# Tuning a nanobody against an antitoxin domain

A proline ends the target chain shown here, offering a small nonpolar ring beside a negatively charged terminal carboxylate. The target is an antitoxin Xre/MbcA/ParS-like toxin-binding domain-containing protein from Gammaproteobacteria.

Target sequence: MIKLPEELKDLSNSYLGESAWNRFVSNLYSCNATTDELCNIGIPKDMAKAIICKVGPVEHSRRWLGTNIPALSNYKPMEILKNYQDGERVIRAVLMRMP

Starting nanobody: QVQLVESGGGLVQPGGSLRLSCAASGFTISDYLMGWYRQAPGKQRELVARFAMNGWTAYADSVKGRFTISGDNAKNTVYLQMNSLKPEDTAVYYCNAFNPLRSSTDSEYEYWGQGTQVTVSS

The predicted pose of the binder on its target:
Amino acid sequence: MIKLPEELKDLSNSYLGESAWNRFVSNLYSCNATTDELCNIGIPKDMAKAIICKVGPVEHSRRWLGTNIPALSNYKPMEILKNYQDGERVIRAVLMRMP
Amino acid sequence: QVQLVESGGGLVQPGGSLRLSCAASGFTISDYLMGWYRQAPGKQRELVARFAMNGWTAYADSVKGRFTISGDNAKNTVYLQMNSLKPEDTAVYYCNAFNPLRSSTDSEYEYWGQGTQVTVSS
């Protein structure tokens, strides 16, 4: 795991912790899509639920995971999850801030 | 100019139905997650339903089975069919467009309509 880039440290530090994350996930909307395809590529189930509900259907979610996202300082979400220390905190923080 | 214009609100008795429309101009709804939010007096704005053009939907538990969100790409319009209405559904309903690929500081990140009032009362 590589050290988190400086550009992502403020977002990482804004992460509200596991208790807040679990409450956020428990309050997610009912969606007509499964998490299976995201879990198959290594996304944890709770995060896959959040991605589907906030970003949209599997095709949109896969695109989001592989796109340079401005809210993530133009890093790819999948790159952050796979390559960087504290990457999970960063992705959880951005998902919790999404409308 | 970007604009979301809601219509179809009104006064209805419990058990009744209403159909809300949200006509979008200045952008293409197929590029966005389209949704309906509502806000009752003294309460926080809450998501009611969200829709993507491929048929993906999300619903608040309180409306699932009673409300149906849909879209018409040719008319650049999103609908909310509200059935079996309850007094608890009384709120201002806002249309929303959301693009998760944009920055939260980008004007193209999120658009809001001005709202349409729905009142469910005997």
């Amino acid at each position: 795991m590589i050290k988190l880039p400086e550009e992502l440290k403020d977002l990482s530090n804004s992460y509200l912790g596991e208790s807040a994350w679990n409450r956020f996930v428990s309050n997610l909307y009912s969606c007509n899509a499964t998490t299976d395809e995201l879990c198959n590529i290594g996304i944890p189930k709770d995060m896959a639920k959040a991605i589907i509900c906030k970003v949209g259907p599997v095709e949109h979610s896969r695109r989001w995971l592989g796109t340079n996202i401005p809210a993530l300082s133009n890093y790819k979400p999948m790159e952050i999850l796979k390559n960087y220390q504290d990457g999970e905190r960063v992705i959880r923080a951005v998902l919790m801030r999404m409308p | 100019q970007v604009q979301l214009v809601e219509s179809g609100g009104g006064l209805v008795q419990p058990g009744g139905s209403l159909r809300l429309s949200c006509a979008a101009s200045g952008f293409t709804i197929s590029d966005y997650l389209m949704g309906w939010y509502r806000q009752a007096p003294g309460k926080q704005r809450e998501l009611v339903a969200r829709f993507a053009m491929n048929g993906w939907t999300a619903y608040a538990d309180s409306v699932k089975g009673r409300f149906t969100i849909s879209g018409d790409n040719a008319k650049n319009t999103v609908y909310l069919q509200m059935n079996s209405l309850k007094p608890e559904d009384t709120a201002v309903y806002y249309c929303n467009a959301f693009n998760p690929l944009r920055s939260s500081t980008d004007s193209e990140y999120e658009y809001w309509g001005q709202g349409t009032q729905v009142t469910v009362s005997s």

All structures and outcomes were computed, with none measured by experiment. Each trial made substitutions in the best binder so far, the working design. Numbering runs sequentially along each chain rather than by an antibody scheme.

## Trial 1: Positions 57 and 109

The binder's threonine 57 changed to glutamine and tyrosine 109 to serine. Thr57, in the CDR2 loop, had hydrogen-bonded to target Asn32, while Tyr109, in CDR3, lay against the target's terminal Pro99. Binding was expected to stay about level, so the starting design remained.

Gln57 kept the backbone bonds but lost the side-chain bond, and Ser109 left the interface. Binder Ser104 now met target Pro70, perhaps compensating.

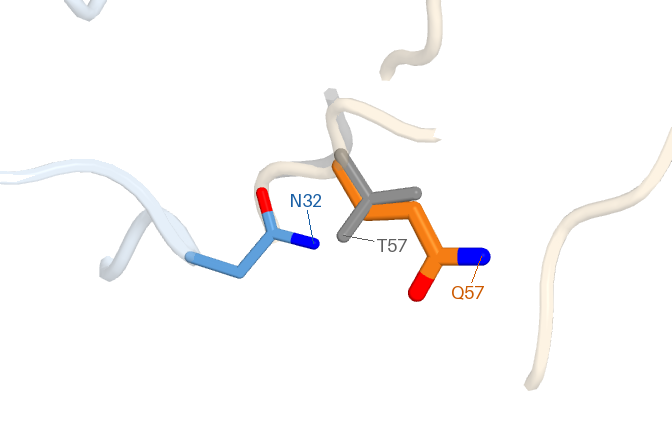
Threonine 57 to glutamine beside target Asn32, with the old side chain gray, the new one orange and the target blue. Only one of the repeated predictions is pictured each time, with dashes for its possible hydrogen bonds; some don't hold up in repeat predictions, and the text doesn't count them.

## Trial 2: Positions 54 and 57

In CDR2, asparagine 54 to valine and threonine 57 to leucine replaced residues touching target Pro57 and Asn32, respectively. The prediction: a far worse binder. No reliable pose emerged, though greasy side chains may suit this partly polar edge poorly.

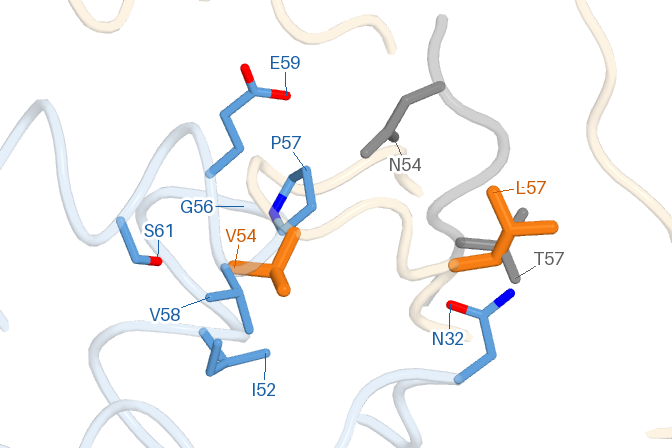
Asparagine 54 to valine and threonine 57 to leucine, overlaid on the earlier pose near target Asn32 and Pro57.

## Trial 3: Positions 59 and 101

Tyrosine 59 to serine altered a CDR2 residue backbone-bonded to target Ser30, and leucine 101 to valine shortened a CDR3 side chain against target Trp64 and Thr67. The pair was a predicted setback. Its placement was uncertain, but valine may fall short of the tryptophan.

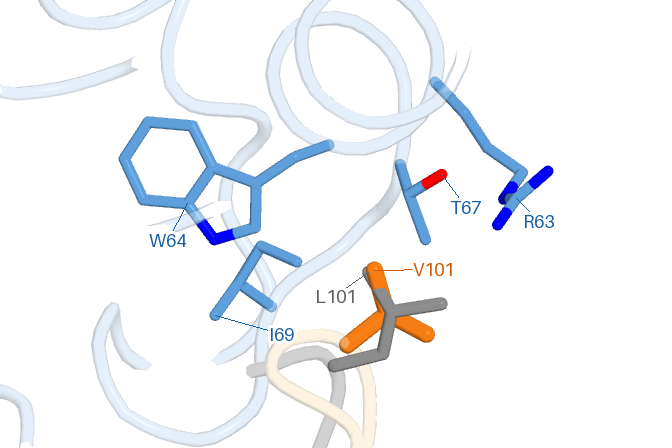
Leucine 101 to valine near target Trp64 and Thr67.

## Trial 4: Positions 50 and 109

Arginine 50 to glutamate, in CDR2, accompanied tyrosine 109 to serine. The arginine had hydrogen-bonded to the backbone of target Pro99, which the tyrosine also touched. The predicted change in binding was a large decrease.

There was no dependable pose. Ser109 had been tolerated in trial 1, so suspicion fell on glutamate, which could repel the terminal carboxylate.

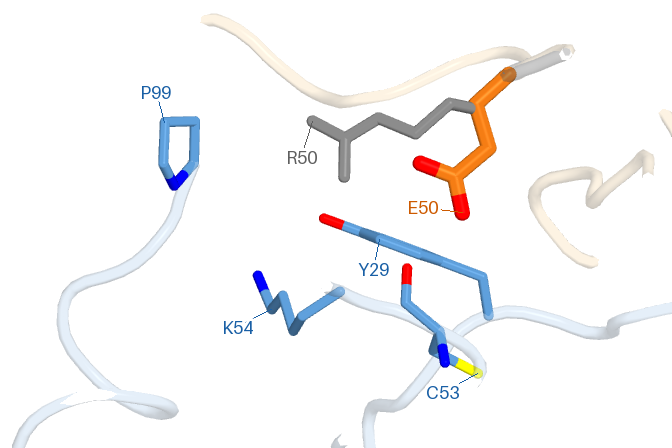
Arginine 50 to glutamate, overlaid on the earlier pose near target Lys54 and Pro99.

## Trial 5: Positions 100 and 101

Proline 100 to asparagine and leucine 101 to isoleucine changed the CDR3 stretch resting on target Val55, Trp64 and Thr67. With both in place, binding was expected to fall sharply. No clear pose formed; losing proline's rigidity or leucine's shape might have unsettled the loop.

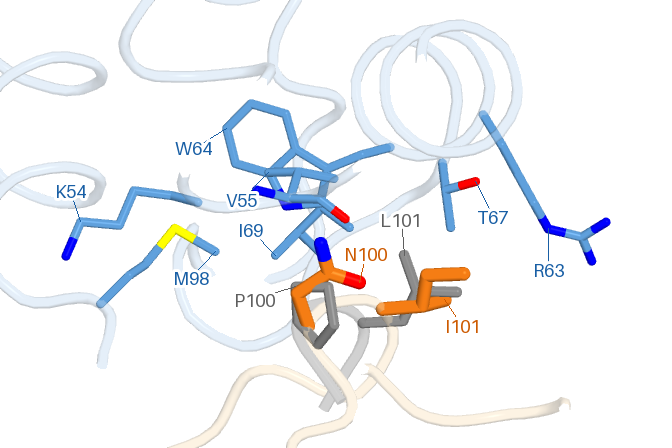
Proline 100 to asparagine and leucine 101 to isoleucine, overlaid on the earlier pose near target Val55 and Trp64.

## Trial 6: Positions 50 and 55

Arginine 50 to proline and glycine 55 to tyrosine replaced CDR2 residues hydrogen-bonded to target Pro99 and Asn32, respectively. The computed result: a much worse binder, with no trustworthy pose. Proline cannot donate hydrogen bonds, and tyrosine disfavors some turns open to glycine, so either could have hurt.

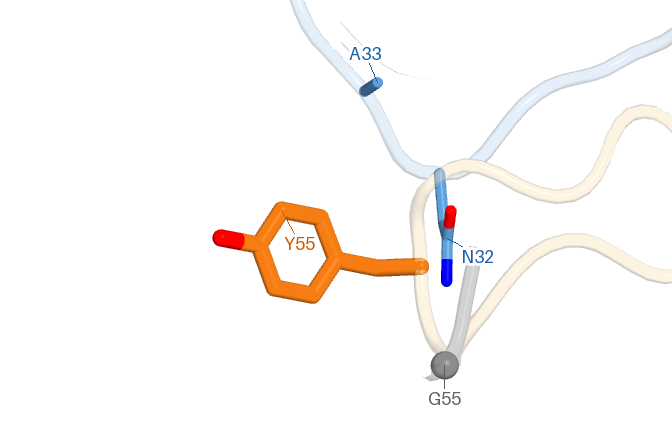
Glycine 55 to tyrosine, overlaid on the earlier pose near target Asn32 and Ala33.

## Trial 7: Positions 56 and 57

Tryptophan 56 to isoleucine came with threonine 57 to methionine. The tryptophan had covered target Cys53, Gly56 and Pro57, while the threonine bonded to target Asn32. This was a major predicted setback. The pose was unresolved, but isoleucine may be a poor stand-in for a broad, flat ring.

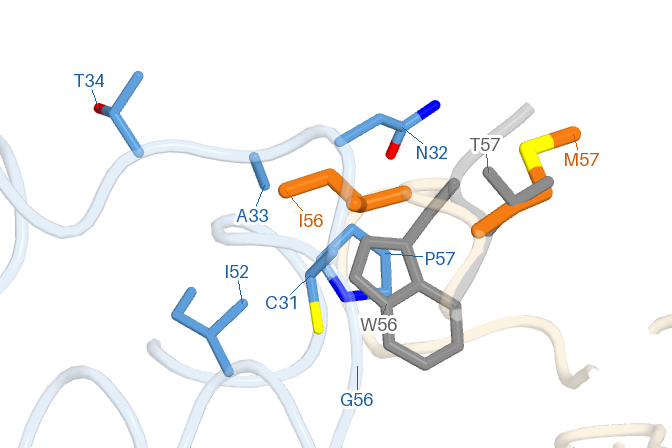
Tryptophan 56 to isoleucine and threonine 57 to methionine, overlaid on the earlier pose near target Asn32 and Pro57.

## Trial 8: Position 110

Glutamate 110 to arginine reversed the charge of a CDR3 residue lying against target Pro99. The predicted change in binding was an increase, and this became the working design.

Arg110 touched the same proline, so contacts alone did not explain the gain. A positive charge probably suited the nearby carboxylate better.

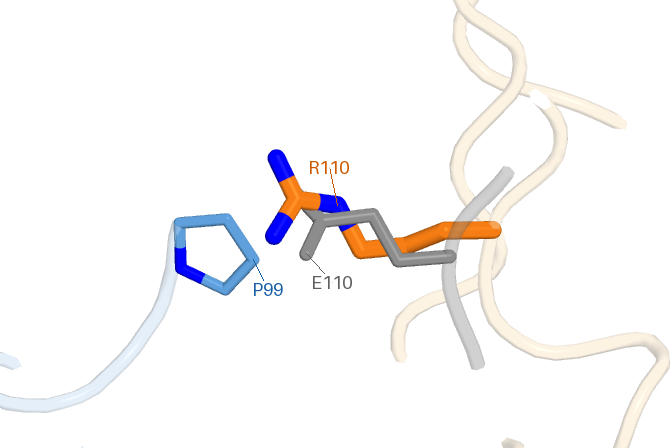
Glutamate 110 to arginine beside target Pro99.

## Trial 9: Positions 98 and 100

In CDR3, phenylalanine 98 to tryptophan enlarged a residue against target Met98 and Pro99, and proline 100 to tryptophan enlarged one against target Val55. Binding was expected to drop steeply. No convincing pose appeared, possibly because the rings lacked room.

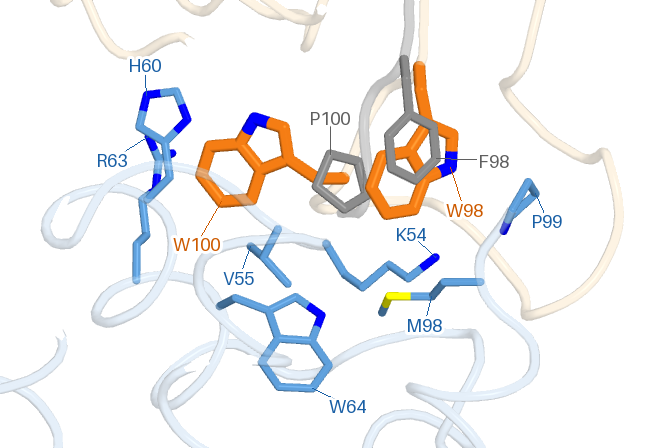
Phenylalanine 98 and proline 100, each changed to tryptophan, near target Val55, Met98 and Pro99.

## Trial 10: Positions 100 and 102

Proline 100 to phenylalanine and arginine 102 to phenylalanine replaced one residue resting on target Val55 and another grazing target Pro70. Modelling suggested a setback.

Phe100 reached target His60 and Arg63 as well, but other packing was lost, including binder Phe98 against target Pro99. The added bulk may have displaced useful contacts.

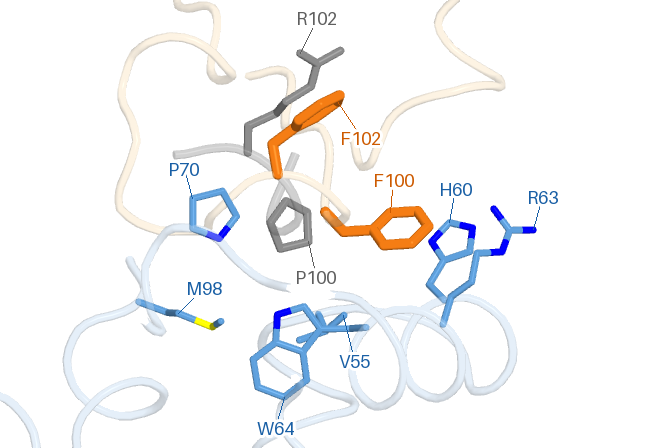
Proline 100 and arginine 102, each changed to phenylalanine, near target Val55, His60 and Pro70.

## Trial 11: Positions 58 and 110

Alanine 58 to lysine lengthened a CDR2 residue that skimmed target Tyr29, Ser30 and Cys31, while arginine 110 to glutamate restored the acid beside target Pro99. The computed change in binding was a decrease.

Lys58 lay against target Tyr29 and bonded to the backbone of target Cys53, while Glu110 only brushed the proline. Given trial 8, the restored acid was the likelier cause.

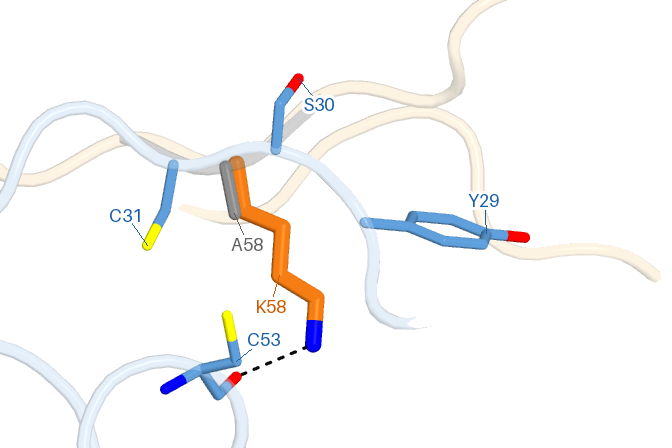
Alanine 58 to lysine near target Tyr29 and Cys53.

## Trial 12: Positions 56 and 110

Tryptophan 56 to phenylalanine shrank the ring covering target Ile52, Cys53, Gly56 and Pro57, and arginine 110 to tryptophan removed a charge beside target Pro99. The prediction: a worse binder.

Phe56 traded target Ile52 and Cys53 for Cys31 and Ala33, and Trp110 met target Met98 and Pro99. That packing apparently could not replace the larger ring, the charge or both.

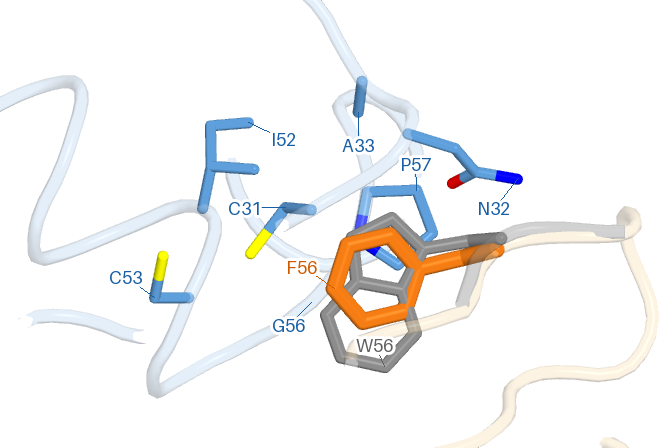
Tryptophan 56 to phenylalanine near target Cys31, Gly56 and Pro57.

## Trial 13: Positions 33 and 103

Leucine 33 to tyrosine changed a CDR1 residue against target Val55 and Gly56, and serine 103 to phenylalanine changed a CDR3 residue against target Pro70. Binding was expected to increase, and both joined the working design.

Tyr33 hydrogen-bonded to the backbone of target Val55. Phe103 paired backbones with target Ala71 and nestled among target Val94, Arg97 and Met98. The pose shifted, shedding some CDR2 contacts while binder Pro100 gained a backbone bond to target Trp64. Either substitution could have driven the improvement.

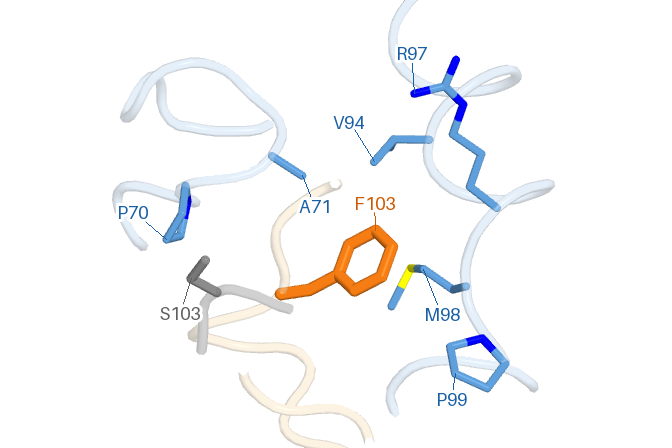
Serine 103 to phenylalanine among target Ala71, Val94, Arg97 and Met98.

## Trial 14: Positions 50 and 103

Arginine 50 to lysine accompanied phenylalanine 103 to glutamine. The arginine had bonded to the target backbone at Cys53, Lys54 and Pro99, and the phenylalanine sat between target Ala71 and Met98. The modelled result: a better binder, with both substitutions carried forward.

Lys50 retained the positive charge and the bond to target Cys53. Gln103 kept the backbone pairing and added a hydrogen bond to the backbone of target Val94, while binder Asn96 met target Pro99. Glutamine's polar tip may suit this niche, although its effect was not isolated.

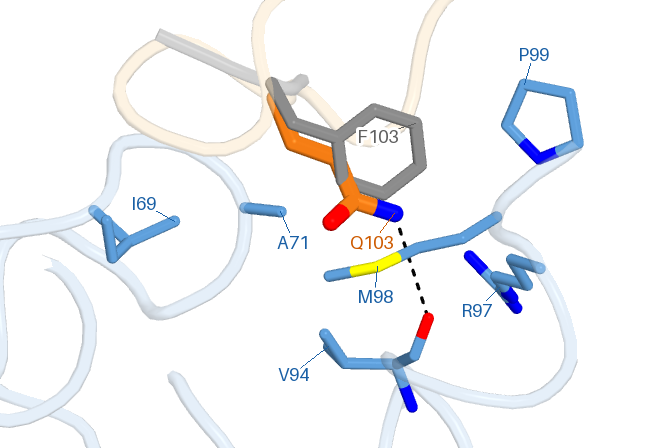
Phenylalanine 103 to glutamine among target Ala71, Val94 and Met98.

## Trial 15: Positions 33 and 99

Tyrosine 33 to leucine replaced the partner of target Val55, and asparagine 99 to aspartate charged a CDR3 residue with no lasting target contact. This was predicted to be a severe setback.

Leu33 still touched the valine but could not hydrogen-bond, and Asp99 stayed out of contact. Binder Lys50 and Gln103 lost their bonds to target Cys53 and Val94. Tyrosine may have steadied that arrangement, though the new acid could also have hurt.

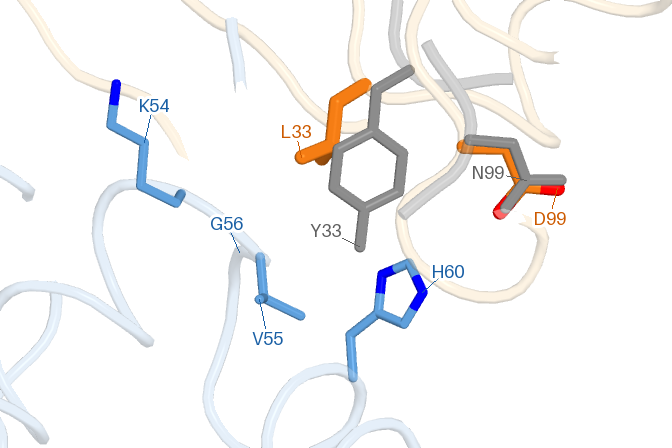
Tyrosine 33 to leucine and asparagine 99 to aspartate, with target Val55 and Gly56.

## Trial 16: Positions 98 and 110

Phenylalanine 98 to leucine removed the ring against target Met98 and Pro99, and arginine 110 to leucine removed a side chain now bonded to the backbone of target Arg97. The predicted change in binding was a large decrease. No credible pose remained, plausibly because both residues had helped hold the target's tail.

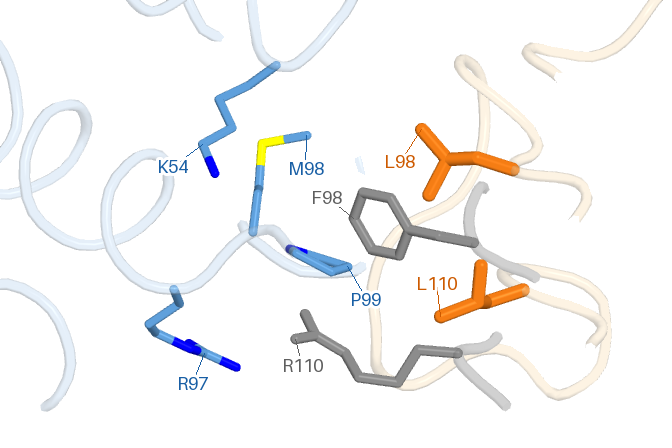
Phenylalanine 98 and arginine 110, each changed to leucine, near target Arg97, Met98 and Pro99.

## Trial 17: Positions 33 and 54

Tyrosine 33 to leucine and asparagine 54 to arginine replaced residues hydrogen-bonded to target Val55 and His60, respectively. Binding was expected to fall far below that of the working design.

Arg54 formed a salt bridge with target Glu59, but Leu33 scarcely reached the target. Binder Tyr37 lost target Pro99, and binder Lys50 approached the like-charged target Lys54. As in trial 15, the missing tyrosine was a plausible cause.

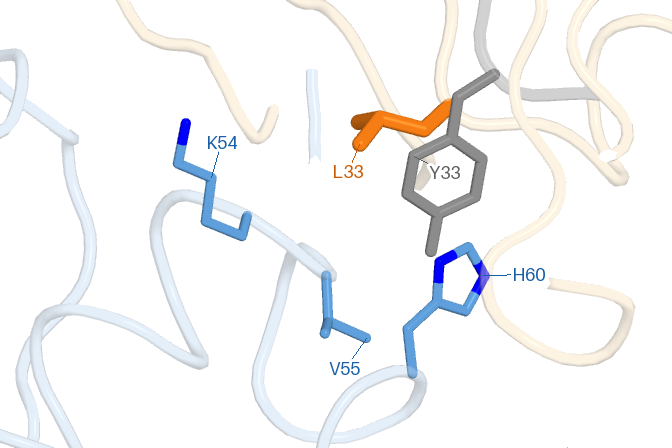
Tyrosine 33 to leucine near target Lys54, Val55 and His60.

## What this target wants

The best design came from trial 14, combining leucine 33 to tyrosine, arginine 50 to lysine, serine 103 to glutamine and glutamate 110 to arginine. It was predicted to bind far better than the start, with moderate confidence in its interface.

Final sequence: QVQLVESGGGLVQPGGSLRLSCAASGFTISDYYMGWYRQAPGKQRELVAKFAMNGWTAYADSVKGRFTISGDNAKNTVYLQMNSLKPEDTAVYYCNAFNPLRQSTDSEYRYWGQGTQVTVSS

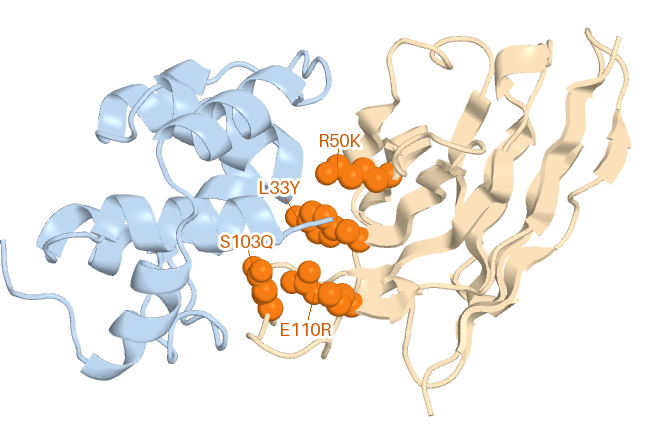
The final complex, with the target pale blue, the binder pale orange and side chains that differ from the start as orange spheres.

The predictions favor surrounding the target's tail with the binder's aromatic Phe98 and positive Arg110, supported by framework Tyr37 and Trp112. They also favor side chains that donate hydrogen bonds to the target's backbone: tyrosine at binder position 33, a positive residue at 50 and glutamine at 103. Binder Trp56, Pro100 and Leu101 supply a broad ring, a compact bend and nonpolar packing.

They disfavor acids at binder positions 50 and 110, bulky rings at 100, greasy replacements for Thr57 and a return to leucine at 33. Only position 110 was changed alone, so the other preferences are inferences from paired substitutions.